# Review of antibody Fv variants against a Paenibacillus DUF2642 protein

The target is a DUF2642 domain-containing protein from Paenibacillus.

Target sequence: MIEELRIAAMYHQRVILTLQDGDLITGVVEMSTDPTRVKIRCIDGLVWVPYEDIVNVNRLITLH

Starting Fv, numbered sequentially along each chain: VH: QVQLVQSGAEVKKPGASVKVSCKGSGYSSTTSLIHWVRQAPGQRLEWIGEINTFYGEALYNQKFKGRVTLTVDISASTAYMELSSLRSEDTAVYYCARFVYDGGGVEYIWGQGTLVTVSS VL: DVVMTQSPLSLPVTPGEPASISCRSSQSLVFSNGPRYLNWYLQKPGQSPQLLIYGVSKRASGVPDRFSGSGSGTDFTLKISRVEAEDVGVYYCMQNLQEPYTFGQGTKVEIK

Modelled complex:
């Protein structure tokens, strides 16, 4: 999971995160040096999500 | 019906501080952000910063860093913006706005605005 | 900072006719996978701003379908297919890709 998010950040990939309470977050993973949270650029702003709150990651592969 | 209710107008002297409150509801969503924006007379809107109402993480416009503090009280469903070392050019209407993305639609609401006047 | 430039700054309109507002960013607002970070707001006289369009082209809840947004890269357009009297006010574009988030100068739309 953490490694998937590091890859998504490196390649500016869009992801769908599933949280422990069933909430979904969609956005572009941004580069971050914080080892405990993922940085997601959503349509309305930045959200930092602790890794322990994430139960699933779905990467949306795009072409350059 | 979701509303953001801001504190009333303030008149301050240069060098003072002001704290504007923004009361809403439902601050327990992990993606809920409160944005703060101001508009000086005859000027464009200017973004001050944002705060995540669940995690409490704030992000600031560098122009205001060191003078602005954003906080949230989850139990009171109230966000706060404090601006210190006030100058006359800080005279503006200050707005809070909440952006909520719920997967099926977008709800965006703005507070009514708070006039802050800085004069000698 | 990303500079947002609107034109025209003043737009007198006749009810029932179309209107178009242009917004240009100093940097691209698009990632390769298509997310787009450009919003449109309307501030009616004496009111707080309200969101019309987000993500370039998506209408916010309750926004009439006479409002549409389009554009890519650095050039964006808000269109009103048939202007109504209630559409008067100042329209702002805003980018939320790069901090600080920045607004255009505004376009004042008013009835001729």

All structures and binding effects described here are predicted by computation, and none has been measured in a laboratory.

## 1. Light p.Asn33Lys

Light Asn33, in CDR-L1, only grazes target His12, Gln13 and Arg14. Lysine here is predicted to diminish binding sharply, so the starting Fv remains the best design so far. The variant cannot be placed reliably on the target. A longer, positive side chain may be unwelcome near target Arg14, but such faint contacts cannot establish the cause.

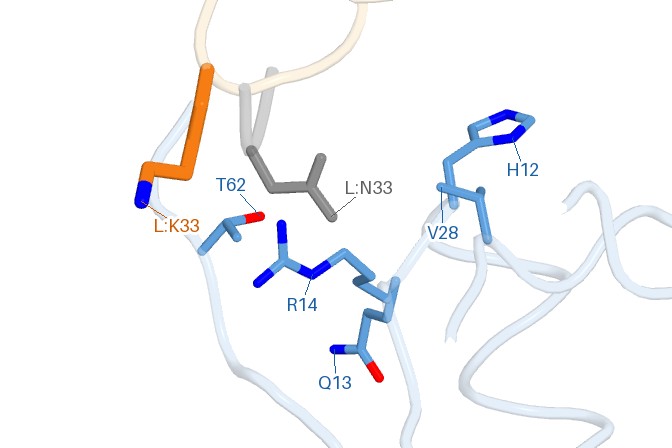
Light p.Asn33Lys is laid onto the earlier pose, with the old side chain gray, the new one orange, and target His12, Gln13, Arg14, Val28 and Thr62 blue. Dashes in these pictures mark polar contacts in a single prediction; the discussion ignores those that don't recur across predictions.

## 2. Light p.Tyr37Glu

Light Tyr37, also in CDR-L1, rests against target Arg41. The glutamate variant ranks far lower and is dropped. No dependable binding mode emerges, although glutamate could in principle pair with arginine. The likely inference is that an opposite charge cannot replace the flat packing surface of a ring.

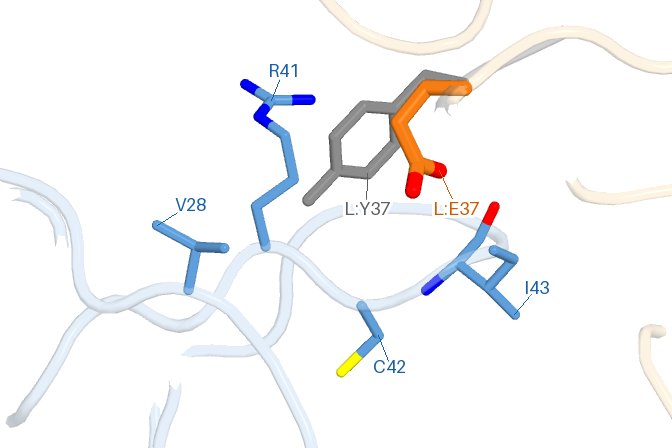
Light p.Tyr37Glu is laid onto the earlier pose beside target Val28, Arg41, Cys42 and Ile43.

## 3. Heavy p.Glu50Leu

In CDR-H2, heavy Glu50 hydrogen-bonds to the backbone of target Leu46. Leucine is predicted to be severely damaging and is not kept. The model no longer settles on a complex. Leucine's side chain cannot form hydrogen bonds, so it may leave a target backbone group buried without a partner.

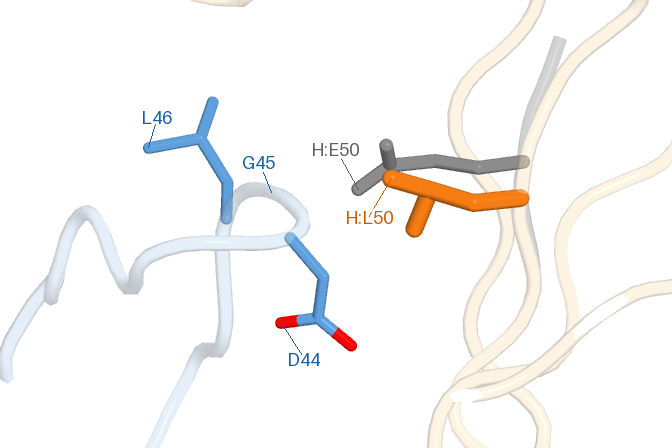
Heavy p.Glu50Leu is shown with target Asp44, Gly45 and Leu46.

## 4. Light p.Asn96Ala

Light Asn96, in CDR-L3, hydrogen-bonds through its backbone to target Arg41 and through its side chain to the backbone of target Ile43. With alanine the variant ranks lower, and asparagine stays. Its placement on the target is uncertain, plausibly because a methyl group cannot supply the amide's bond to that loop.

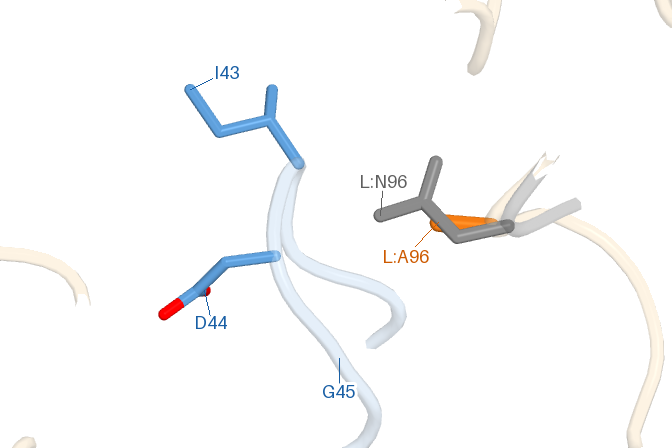
Light p.Asn96Ala is shown with target Ile43, Asp44 and Gly45.

## 5. Heavy p.Glu50His

Heavy Glu50 has the hydrogen bond to the target Leu46 backbone as its contact. Histidine is predicted to boost binding, and this variant becomes the best design so far. Heavy His50 keeps the bond and also presses against the same leucine. Its imidazole probably suits the site by combining a polar nitrogen with a packing surface, whereas glutamate and leucine each offer only part of that chemistry.

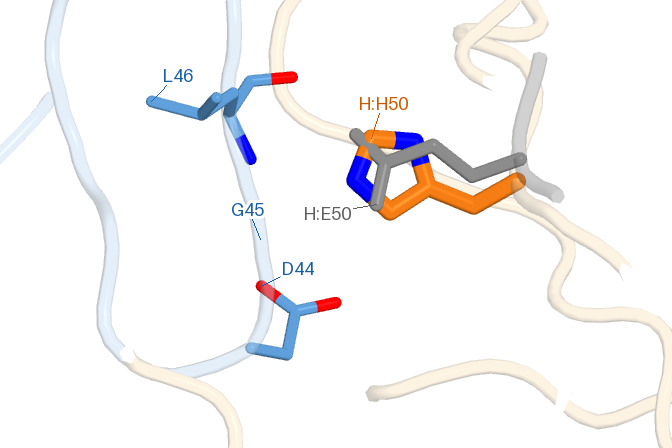
Heavy p.Glu50His is shown with target Asp44, Gly45 and Leu46.

## 6. Heavy p.Ser32Asn

Heavy Ser32, in CDR-H1, makes no lasting contact with the target. The modelled interface deteriorates with asparagine, so serine is retained. The new residue does not engage the target either, and contacts do not explain the result. An indirect effect on the shape of CDR-H1 is possible.

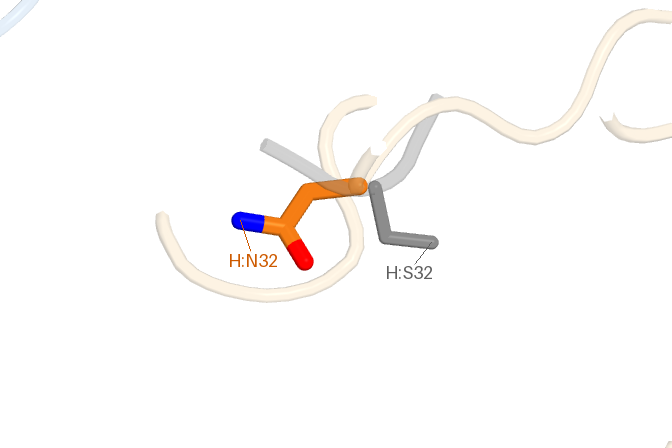
Heavy p.Ser32Asn is shown with no target residue near enough to draw.

## 7. Light p.Asn33Lys

In the design carrying heavy His50, light Asn33 just brushes target Thr62. Changing it to lysine again ranks far lower, and the mutation is discarded. Once more the complex has no reliable geometry. The same result in both backgrounds suggests that lysine's length or charge disagrees with this part of CDR-L1, though the contacts leave the mechanism open.

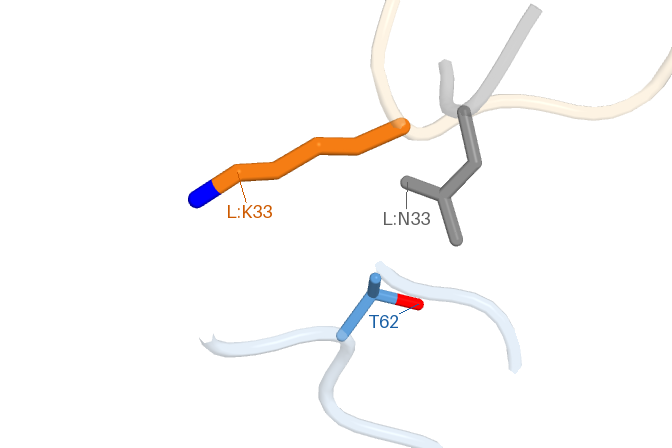
Light p.Asn33Lys is laid onto the earlier pose beside target Thr62.

## 8. Heavy p.Phe99Gly

Heavy Phe99, in CDR-H3, lies against target Ile43 and Asp44. Glycine is predicted to be tolerated, with about the same rank, and the best design so far is unchanged. Heavy Gly99 scarcely reaches target Asp44, and heavy Thr30 loses a hydrogen bond to target Asp23. However, heavy Tyr108 now meets target Asp44 and heavy His50 meets target Gly45, which may compensate for the missing ring.

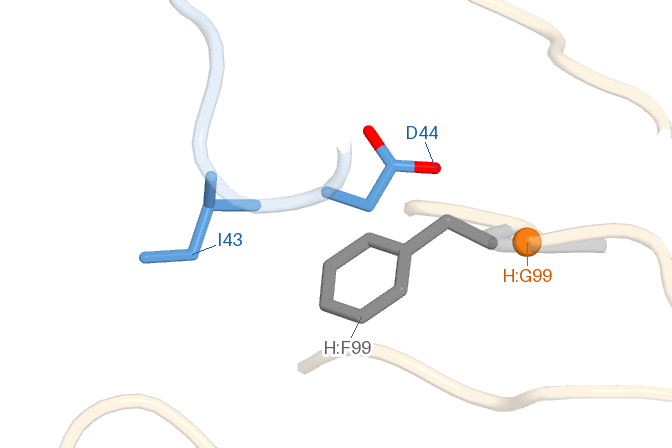
Heavy p.Phe99Gly is shown with target Ile43 and Asp44.

## 9. Heavy p.Thr30Val

Heavy Thr30, in CDR-H1, touches target Leu19 and hydrogen-bonds to target Asp23. With valine the modelled interface improves, and the mutation is carried forward alongside heavy His50. Valine gives up the hydrogen bond but nestles against target Leu19, Asp23 and Ile25. Exchanging a hydroxyl for a methyl preserves the branched shape and probably better matches the nonpolar leucine and isoleucine.

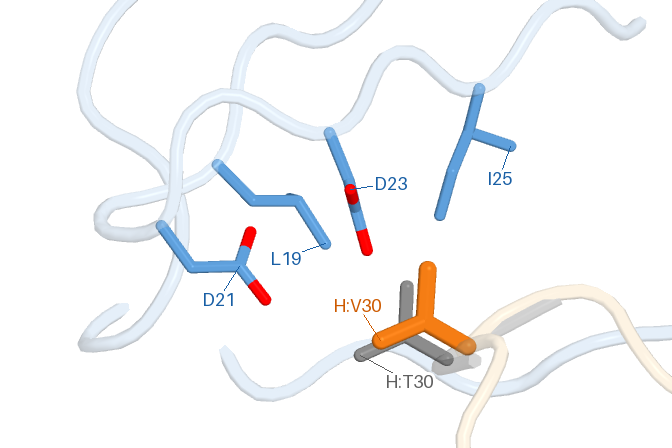
Heavy p.Thr30Val is shown with target Leu19, Asp21, Asp23 and Ile25.

## 10. Heavy p.His50Glu

Heavy His50 both leans on target Leu46 and bonds to its backbone. Returning to glutamate is predicted to diminish binding greatly, so histidine stays. The hydrogen bond survives, but the packing disappears. That bond alone therefore seems insufficient, and placing a carboxylate near target Asp44 may carry a further cost.

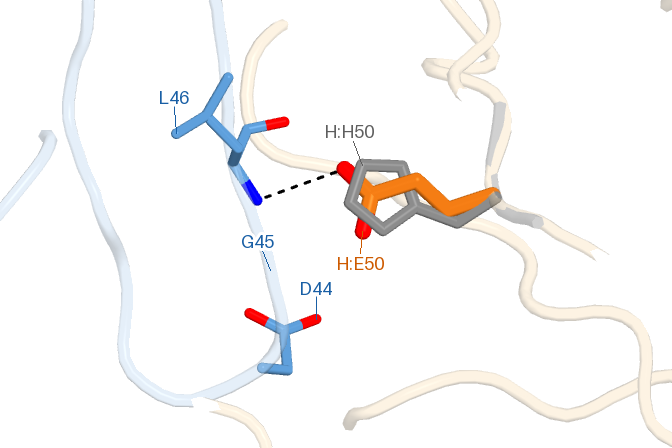
Heavy p.His50Glu is shown with target Asp44, Gly45 and Leu46.

## 11. Heavy p.Phe54Lys

Heavy Phe54, in CDR-H2, has no consistent partner on the target. Lysine is predicted to be advantageous and joins heavy Val30 and His50 in the best design so far. It forms salt bridges with target Asp21 and Asp23, and this charge pairing is the likeliest source of the gain.

Other contacts shift too. Heavy Thr31 gains hydrogen bonds to target Asp23, and heavy His35 settles against target Asp44. Meanwhile, heavy Val30 loses touch with target Leu19 and Ile25, and light Tyr101 loses its hydrogen bond to target Arg41.

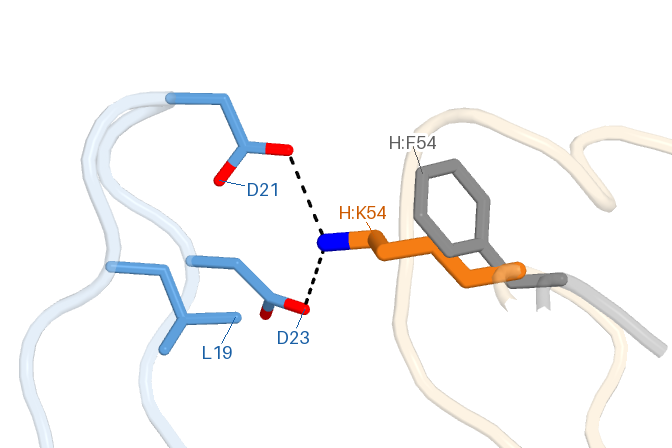
Heavy p.Phe54Lys is shown with target Leu19, Asp21 and Asp23.

## 12. Heavy p.His35Thr

Heavy His35, in CDR-H1, sits against target Asp44 and hydrogen-bonds to both its backbone and its side chain. The modelled interface deteriorates markedly with threonine, which is not adopted. Heavy Thr35 hardly contacts the aspartate, probably because it is too short to reproduce histidine's bonds. Packing is also lost between heavy Glu57 and target Trp48, and between light Pro35 and target Arg14. New hydrogen bonds from light Tyr101 to target Arg41 and Leu46 apparently cannot compensate.

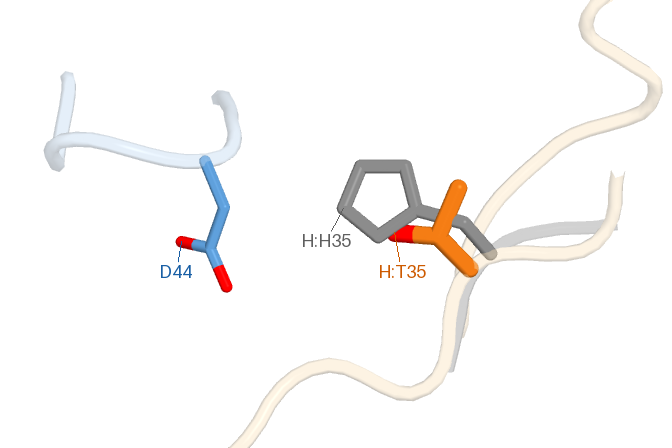
Heavy p.His35Thr is shown with target Asp44.

## 13. Light p.Asn96Tyr

Light Asn96 still hydrogen-bonds to target Arg41 and the target Ile43 backbone. The tyrosine variant ranks far lower and is set aside. Tyrosine keeps both bonds and adds packing against target Ile43, while light Tyr101 gains a bond to the target Leu46 backbone. However, heavy His35 loses its packing and side-chain bond with target Asp44, and heavy Glu57 parts from target Trp48. The bulky ring may shift the target loop at the heavy chain's expense.

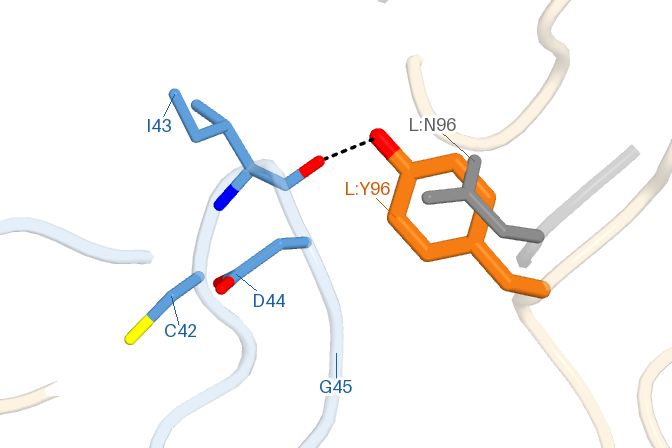
Light p.Asn96Tyr is shown with target Cys42, Ile43, Asp44 and Gly45.

## 14. Heavy p.Thr31Asp

Heavy Thr31, in CDR-H1, touches target Ile25 and bonds to target Asp23 through both backbone and hydroxyl. Aspartate leaves predicted binding about level and is not carried forward. It keeps the isoleucine contact but loses both bonds, and heavy Tyr55 and Glu57 lose packing with target Asp53 and Trp48, respectively. Heavy Val30 returns to target Leu19, Asp23 and Ile25, suggesting that CDR-H1 can trade hydrogen bonds for packing here.

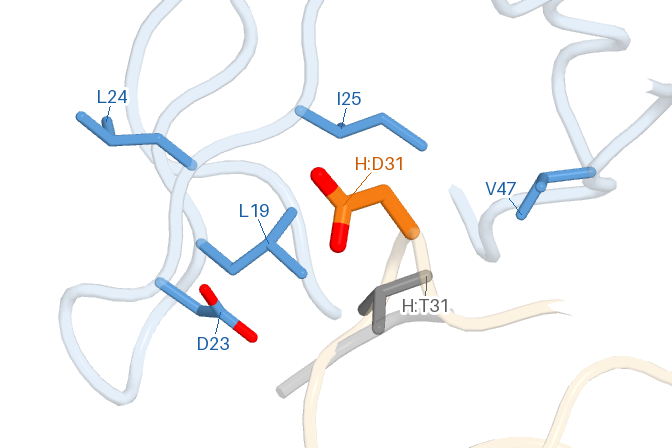
Heavy p.Thr31Asp is shown with target Leu19, Asp23, Leu24, Ile25 and Val47.

## 15. Heavy p.Phe99Trp

The ring of heavy Phe99 covers target Ile43 and Asp44. Tryptophan ranks about the same, so phenylalanine remains. The larger ring meets the same residues and finds no new partner. Together with the glycine variant, this suggests that side-chain size matters little at this position.

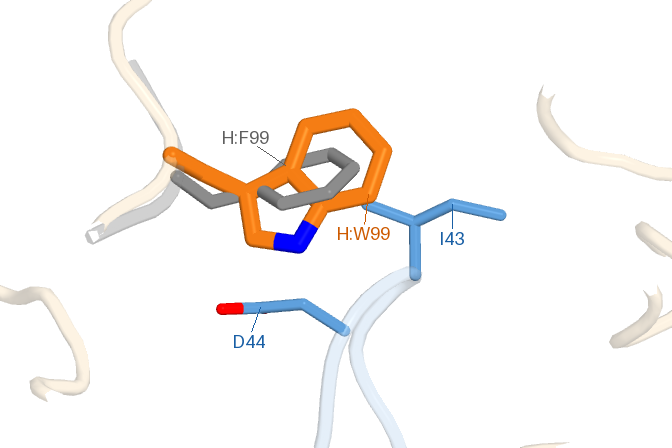
Heavy p.Phe99Trp is shown with target Ile43 and Asp44.

## 16. Light p.Tyr54Phe

Light Tyr54 is a framework residue resting on target Ile43. Phenylalanine is predicted to be tolerated without benefit and is not kept. The contact persists, although heavy Leu59 loses touch with target Trp48. The ring probably does the work against the nonpolar isoleucine, leaving the hydroxyl dispensable.

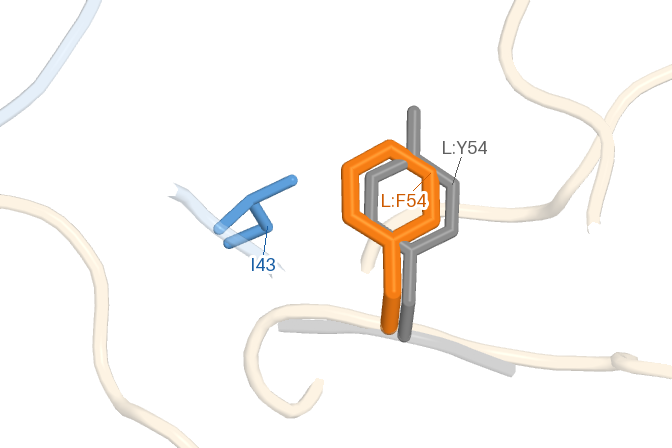
Light p.Tyr54Phe is shown with target Ile43.

## 17. Light p.Phe31Pro

Light Phe31, in CDR-L1, lies against target His12. Proline makes little difference to predicted binding, and the best design so far stands. The new residue has no persistent target contact, which implies that the ring's contact with the histidine contributes little.

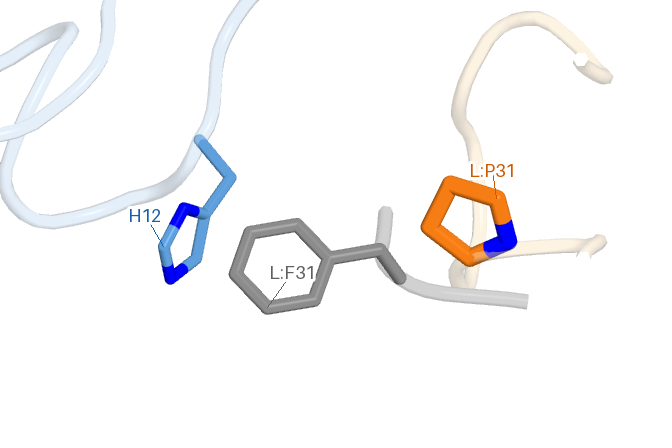
Light p.Phe31Pro is shown with target His12.

## 18. Light p.Tyr37His

Light Tyr37 continues to flank target Arg41. The histidine variant ranks about level and is not adopted. Light His37 stays against the arginine and also reaches target Ile43. Since histidine is tolerated where glutamate is predicted to be highly damaging, this position seems to want a flat ring without a negative charge.

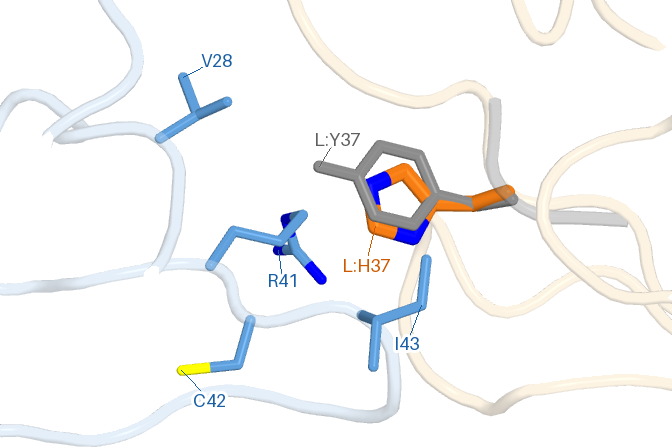
Light p.Tyr37His is shown with target Val28, Arg41, Cys42 and Ile43.

## The best design overall

Variant 11 is the best overall, carrying heavy p.Thr30Val, p.Glu50His and p.Phe54Lys with an unchanged light chain. It ranks far higher than the starting Fv, and its interface is predicted with confidence.

Final sequence: VH: QVQLVQSGAEVKKPGASVKVSCKGSGYSSVTSLIHWVRQAPGQRLEWIGHINTKYGEALYNQKFKGRVTLTVDISASTAYMELSSLRSEDTAVYYCARFVYDGGGVEYIWGQGTLVTVSS VL: DVVMTQSPLSLPVTPGEPASISCRSSQSLVFSNGPRYLNWYLQKPGQSPQLLIYGVSKRASGVPDRFSGSGSGTDFTLKISRVEAEDVGVYYCMQNLQEPYTFGQGTKVEIK

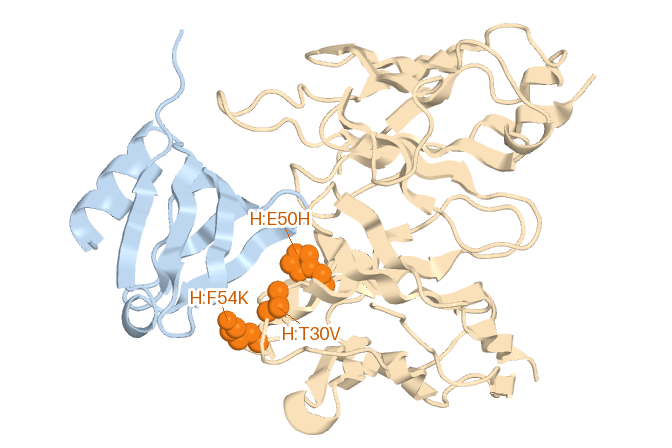
The whole final complex is shown with the target pale blue, the binder pale orange and the side chains that differ from the start as orange spheres.

## What this target wants from a binder

The predictions favor a close, polar fit around target Arg41 to Leu46. Histidine at heavy 35 holds target Asp44, histidine at heavy 50 both bonds to and rests on target Leu46, and a compact amide at light 96 reaches the target Ile43 backbone. Target Arg41 suits a ring at light 37, either tyrosine or histidine, and also forms a salt bridge with light Glu99, which is untested.

Near target Asp21 and Asp23, the predictions favor a positive side chain, lysine, at heavy 54. A small nonpolar residue at heavy 30 helps before that lysine arrives, but its contribution afterward is not isolated. Heavy Leu33, Tyr55, Glu57 and Leu59 extend the modelled interface across target Val47, Trp48, Pro50 and Arg37, although no variant tests them. The substitutions tried at heavy 31 and 99 and at light 31 and 54 change little.

The predictions argue against glutamate or leucine at heavy 50, threonine at heavy 35, glutamate at light 37, and either shrinking light 96 to alanine or enlarging it to tyrosine. They also disfavor lysine at light 33 and asparagine at heavy 32, so a position with little target contact is not necessarily free to change.